Student: The target is a C40 family peptidase from Ligilactobacillus, and its site is a patch of loops flanked by strands and a short helical stretch. Its sequence is: MWFSYSVCTFFVDKSPYAWGGTTPTGFDCSGFVQYVFGKKGKSLPRMTTAQENAGTQIPVGQAQAGDLYFWGGRGSSYHVAIALGGGSFVHAPAPGQNVSVGNTHYYTPSFAVRLN

The starting binder is an antibody Fv: VH: DVQLQESGPSLVKPSQTLSLTCSVTGDSVTRNPWSWIRKFPGNRLEYMGFVLMDGRTIYNPSLKSRISITRDTSKNQYYLDLNSVTTEDTATYYCANGGLAYWGQGTLVTVSA VL: DIVLTQSPATLSVTPGNSVSLSCRASQSVSDNLHWYQQKSHESPRLLIKYATSRESGIPSRFSGSGSGTDFTLSINSVETEDFGMYFCQQNYGDPPTFGGGTKLEIK

Here is the predicted structure of the unmutated complex.
């Protein structure tokens, strides 16, 4: 209900990565997260490291759809994604690629956060 | 369906550069991160580092001055270069995906005069 | 670095009996602690992710428990194919680290 799978996945294979991007014409990792939750009325900060503090840290293995995955040590994170459940996540991965679905089997998050 | 295979020399002389290749099938070296791990005699495992989707690398600080991980997207391969090796670098070297769920078979590299 | 200390170093067991392997972290790793099996001449095989979540295809006799700093891998009714090395691995802190391993051998 707070989480909409269709909003998170609408941009898959459609919206490109762009450094500093915060809109569907180009997103970086935290810009994508900010935009998606902004559409649901939740205002998130711009930077990955600030987004770490938008909720309560939870064990990665207990993450649910709508939680955030972070990579990098707390306070020094360099990537963020939206969990889809079952270890799947959606993110803006890298220049030259579009928003896409990943899985923790290929890319293990350091920690997770459940938004307030 | 992801498969990884290490290749390279099995013997390297001290002070030389150890160079290994990992060939990846069933996934792309640009769409996921990829890792190198080594296992020393005596069964100690050490995470060496990985390359991210955008080509950035994250290295174990103990190796940062000597290690380089690169990739060739046209061959779907990624590489390990370890400079200035000593006999303490003798180990079995593994490539693996960023989640450490899929591993190559490993290749033993002996550093000996 | 976060140090993972595994005990015992060697565990001798008769097939059919149950065992527990310990992994202790020098600081909290939350649930970001994973268990691997490595048999002679094989690559590491992922058994348990996130302390408790059994990997697909892993027999139900393997289970994991714990959080924070104290973790346990349990093998109920050990089978002959279970002998080998067992490693814990954390991905919470940088760099990722492995424990020193427990050798499971036939008694």

Tutor: Every structure and binding outcome here comes from computation, not experiment. Numbering is sequential along each chain; binder residues carry VH or VL, and the rest are the target's. Each candidate is compared with the template, the best design so far.

Student: Does VH p.Ile58Leu + VL p.Tyr50Met disrupt association with the target?

Tutor: Yes, predicted association is badly disrupted. VL Tyr50 in CDR-L2 rests against target Val60, Gly61 and Thr108, while methionine keeps only Val60. VH 58 meets Tyr78 either way. Losing the broad ring may be responsible, but neither swap is isolated.

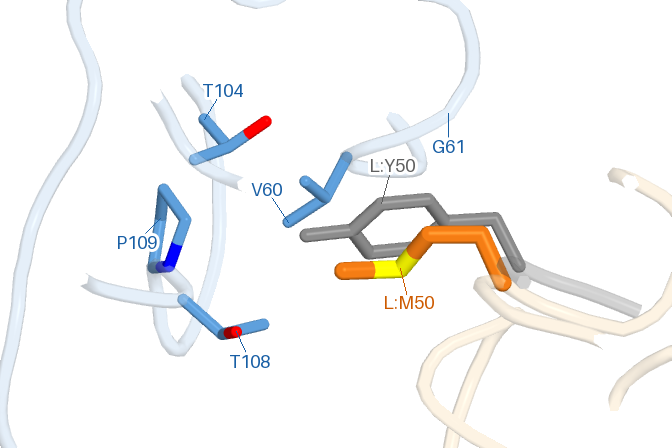
VL p.Tyr50Met near target Val60, Gly61 and Thr108, with the old side chain gray, the new one orange and target residues blue. These views use one predicted model apiece and draw its polar contacts as dashes; the description keeps to bonds found in a majority of the models.

Student: Is binding gained or reduced with VH p.Gly98Arg + VL p.Tyr92Ser?

Tutor: Neither; predicted binding is about unchanged, so the template stays. In CDR-H3, VH 98 trades a backbone hydrogen bond with target Tyr106 for packing against Tyr107. In CDR-L3, VL 92 loses its bond to Gln57. New bonds from VH Asn97 and VH Tyr102 to Tyr106 may compensate.

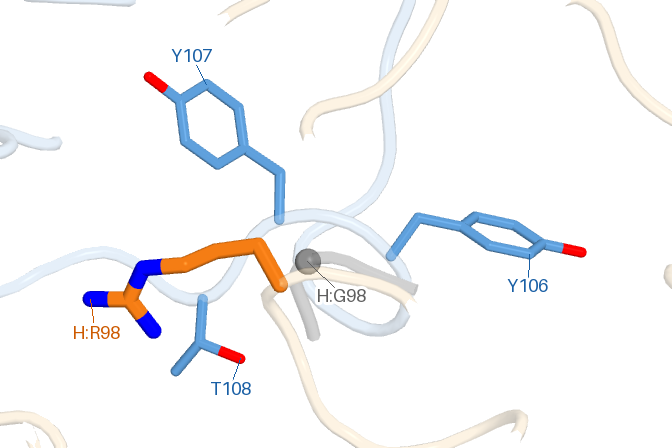
VH p.Gly98Arg beside target Tyr106, Tyr107 and Thr108.

Student: Claim: VH p.Phe50Ile + VL p.Ser30Pro binds better than the template. Agree or disagree?

Tutor: Disagree; it is predicted to bind worse. VH 50 in CDR-H2 loses its faint contact with target Tyr78, and VL 30 in CDR-L1 grazes Gln57 instead of Pro59. Such marginal contacts don't explain the decline.

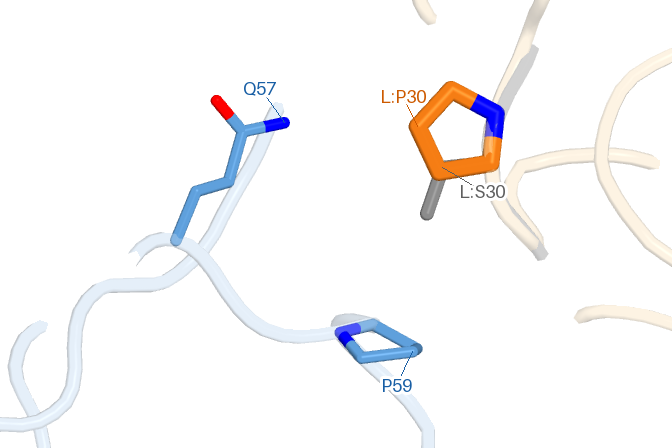
VL p.Ser30Pro beside target Gln57 and Pro59.

Student: True or false: VH p.Asp54Glu + VH p.Gly98Ala would cost some binding.

Tutor: True, predicted binding falls. The longer acid in CDR-H2 shifts from target Ala94 to Pro95. Both VH 98 and its neighbour VH Gly99 lose their backbone bonds with Tyr106, suggesting that the loop rearranges.

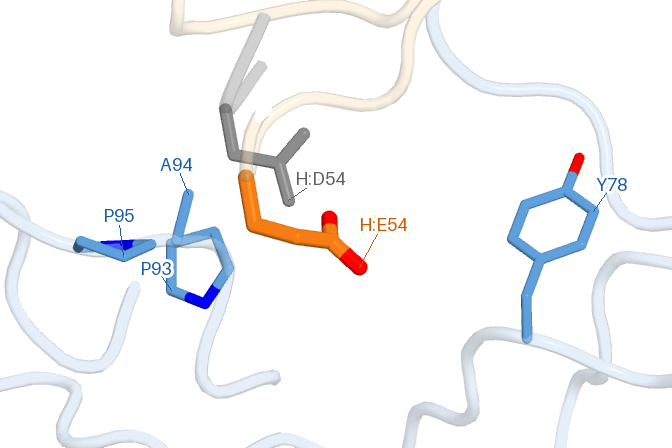
VH p.Asp54Glu beside target Ala94 and Pro95.

Student: Predict the effect of VH p.Thr30His + VH p.Pro33Tyr + VH p.Ile58Leu on complex formation.

Tutor: It is predicted to be strongly disfavoured. In CDR-H1, VH 30 keeps its backbone bond to target Gln97, while VH 33 stays against Tyr107 and adds a bond to Thr108's backbone. VH 58 still meets Tyr78. The contacts leave this loss unexplained.

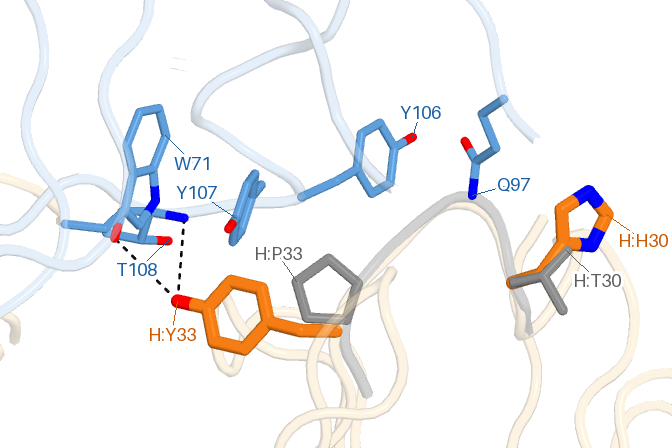
VH p.Pro33Tyr + VH p.Thr30His with target Gln97, Tyr107 and Thr108.

Student: After VH p.Gly99Phe + VL p.Ser30Gln + VL p.Asp94Gln, does the binder attach better?

Tutor: No, it is expected to attach less well. VL Gln30 bonds to target Gln57, and VL Gln94 in CDR-L3 settles against Gly72. VH Phe99 lies against His105 and Thr108 but lacks glycine's backbone bond with Tyr106, which may outweigh those additions.

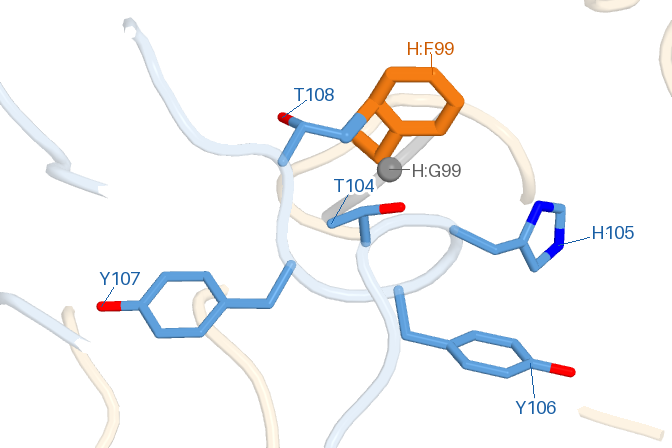
VH p.Gly99Phe beside target His105, Tyr106 and Thr108.

Student: Does VH p.Asn97Asp + VH p.Gly99Pro disrupt association?

Tutor: Yes, severely, in the prediction. VH 97 loses its bond to target His105's backbone and its packing against Tyr106. VH Pro99 touches Thr108 but drops the Tyr106 bond, plausibly because proline constrains the backbone and has no amide hydrogen.

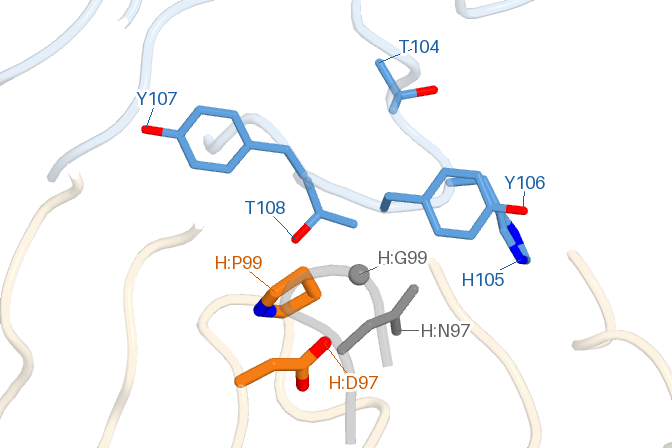
VH p.Gly99Pro + VH p.Asn97Asp with target His105, Tyr106 and Thr108.

Student: Is binding gained or reduced with VH p.Phe50Leu + VH p.Leu52Val?

Tutor: Reduced, as modelled. VH Leu52 spans target Tyr78 and Tyr107, whereas the shorter valine reaches only Tyr78. VH 50 still just brushes Tyr78. Poorer hydrophobic coverage of these rings is a possible cause.

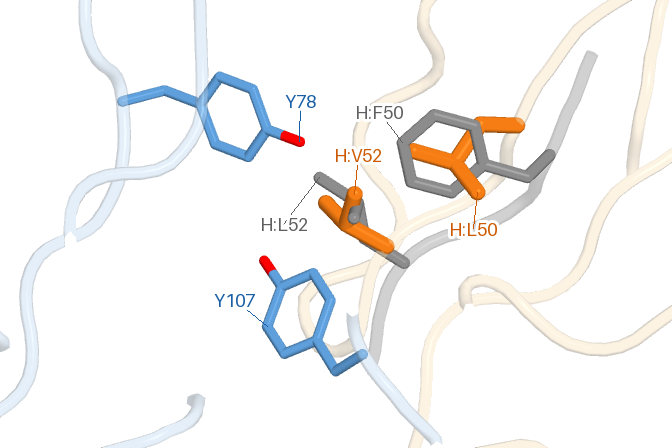
VH p.Leu52Val + VH p.Phe50Leu with target Tyr78 and Tyr107.

Student: Claim: VH p.Phe50Ile + VH p.Gly99Thr makes a better binder. Agree or disagree?

Tutor: Disagree; predicted binding is far worse. In the template, VH Phe50 grazes target Tyr78 and VH Gly99 bonds with Tyr106. This candidate's placement is too uncertain to say what replaces those contacts.

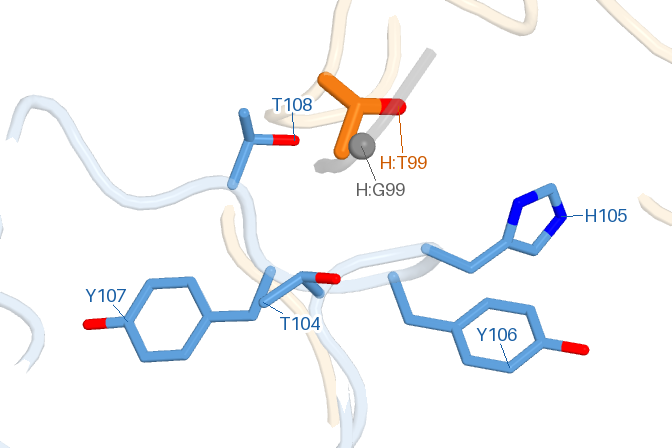
VH p.Gly99Thr with target His105, Tyr106 and Thr108.

Student: True or false: VL p.Asp94Pro + VL p.Pro96Arg would cost some binding.

Tutor: False; it gains predicted binding and becomes the template. VL Asp94 only skims target Gly72 and Gly73, whereas proline nestles against Gly73, whose lack of a side chain may suit the ring. VL 96, previously without steady contact, bonds to Thr108's backbone. Either swap could be responsible.

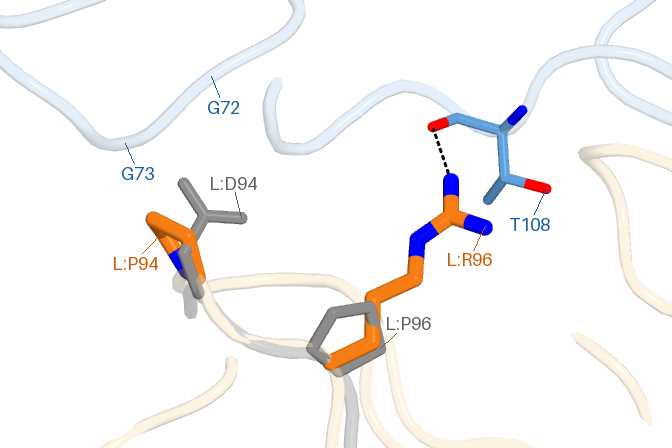
VL p.Asp94Pro + VL p.Pro96Arg with target Gly72, Gly73 and Thr108.

Student: Predict the effect of VH p.Asp54Ser + VL p.Asn32Ser + VL p.Arg96Ile on complex formation.

Tutor: It is predicted to be favoured, and all three swaps enter the template. The edited positions actually lose contact: VH 54 loosens from target Ala94, VL 96 releases Thr108, and VL 32 in CDR-L1 keeps its bond to Ser110's backbone but not Pro109's. However, VL Tyr50 now bonds to Pro109's backbone, and VL Asn91 to those of Thr108 and Pro109. Smaller side chains may let these neighbours settle in.

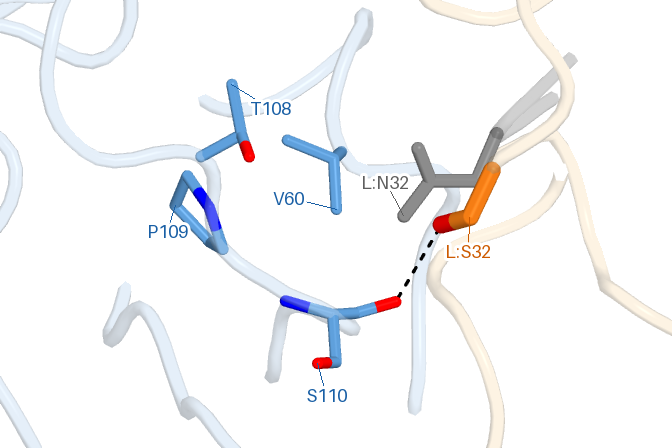
VL p.Asn32Ser beside target Pro109 and Ser110.

Student: After VL p.Asp31Gly + VL p.Tyr50Arg, does the binder attach better?

Tutor: No, it is expected to attach far less well. VL Asp31 lies against target Pro59 and bonds to the backbone of Val60 and Gly61, where a helix's beginning plausibly welcomes negative charge. Glycine merely brushes Pro59. VL Arg50 keeps Val60 but loses the Pro109 bond.

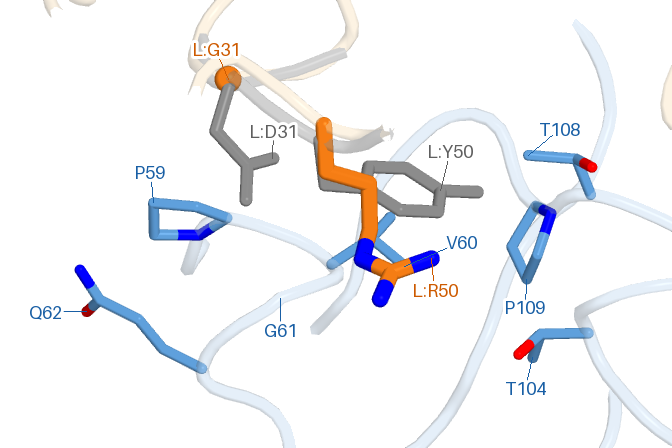
VL p.Tyr50Arg + VL p.Asp31Gly with target Pro59, Val60, Gly61 and Pro109.

Student: Does VH p.Arg31Asn + VL p.Ser30His + VL p.Tyr92Thr disrupt association?

Tutor: Yes, computed association suffers greatly. In the template, VH Arg31 and VL Ser30 make only glancing contacts, while VL Tyr92 bonds to target Gln57 and leans on Phe111. No reliable arrangement emerges for this candidate, so the cause is unclear.

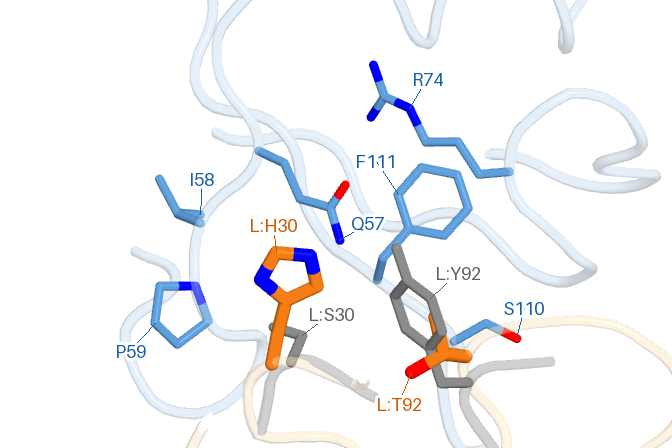
VL p.Tyr92Thr + VL p.Ser30His with target Gln57, Pro59 and Phe111.

Student: Is binding gained or reduced with VH p.Gly99Asn + VL p.Tyr92Leu + VL p.Pro94Phe?

Tutor: Predicted binding is reduced. VH Asn99 bonds to target His105's backbone instead of Tyr106's. VL Leu92 keeps Phe111 and gains a backbone bond with Arg74 but loses Gln57. VL Phe94 only skims the Gly73 loop, perhaps too bulky to sit where proline does.

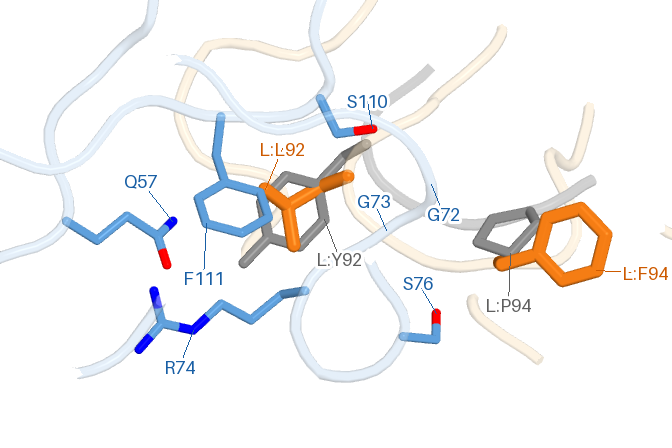
VL p.Tyr92Leu + VL p.Pro94Phe with target Gln57, Gly73, Arg74 and Phe111.

Student: Claim: VH p.Met53Phe + VH p.Gly99Ser + VL p.Pro94Thr binds better. Agree or disagree?

Tutor: Disagree; it is predicted to bind worse. VH 53 in CDR-H2 keeps target His91 and Tyr107 and adds Pro93 and Ala94, while VL 94 trades packing against Gly73 for a hydrogen bond. Yet even a small serine at VH 99 forfeits the Tyr106 backbone bond, which may offset the additions.

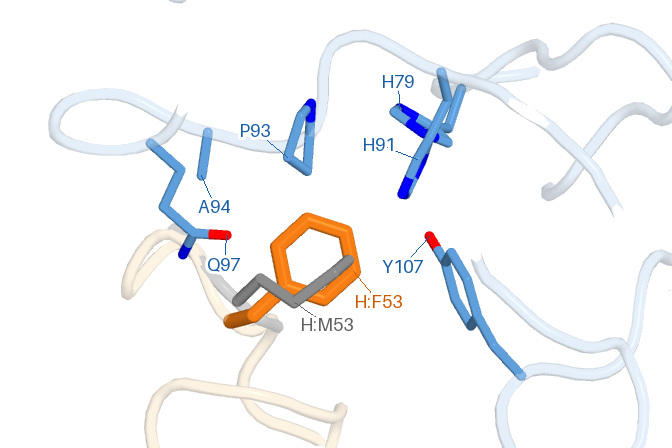
VH p.Met53Phe beside target His91, Pro93, Ala94 and Tyr107.

Student: Which design is best overall?

Tutor: The one carrying VH p.Asp54Ser + VL p.Asn32Ser + VL p.Asp94Pro + VL p.Pro96Ile relative to the start. It has a confidently modelled interface and far better predicted binding than the starting design: VH: DVQLQESGPSLVKPSQTLSLTCSVTGDSVTRNPWSWIRKFPGNRLEYMGFVLMSGRTIYNPSLKSRISITRDTSKNQYYLDLNSVTTEDTATYYCANGGLAYWGQGTLVTVSA VL: DIVLTQSPATLSVTPGNSVSLSCRASQSVSDSLHWYQQKSHESPRLLIKYATSRESGIPSRFSGSGSGTDFTLSINSVETEDFGMYFCQQNYGPPITFGGGTKLEIK

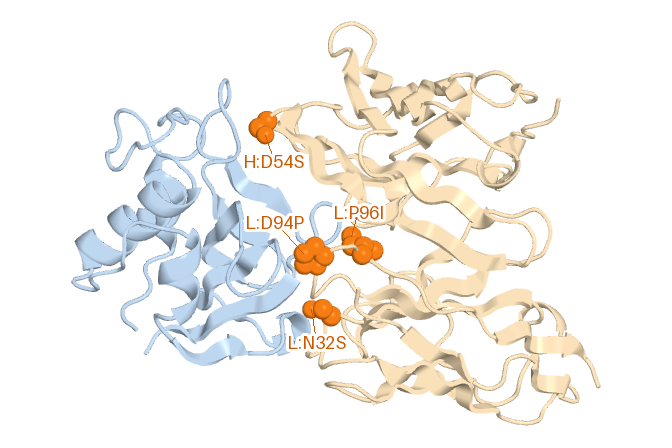
The whole final complex, with the target pale blue, the binder pale orange and side chains that differ from the start as orange spheres.

Student: What does this target want from a binder?

Tutor: The predictions favour hydrogen bonds to its exposed backbone: VL Asp31 at Val60 and Gly61, VH Gly99 at Tyr106, and the polar VL Ser32, VL Tyr50 and VL Asn91 along Thr108 to Ser110. VL Lys49 and VL Glu55 bond to His105, and VL Tyr92 to Gln57.

They also favour hydrophobic cover for target Tyr78 and Tyr107, shared among VH Pro33, VH Phe50, VH Leu52, VH Met53 and VH Ile58, plus a compact VL Pro94 against Gly73.

They discourage any side chain tried at VH 99, replacing the rings at VH 50 or VL 50, changing VL Ser30, and leucine at VH 58. Those swaps always come with others, so each warning is an inference. Extra contact alone is a poor goal, especially when it displaces a backbone bond.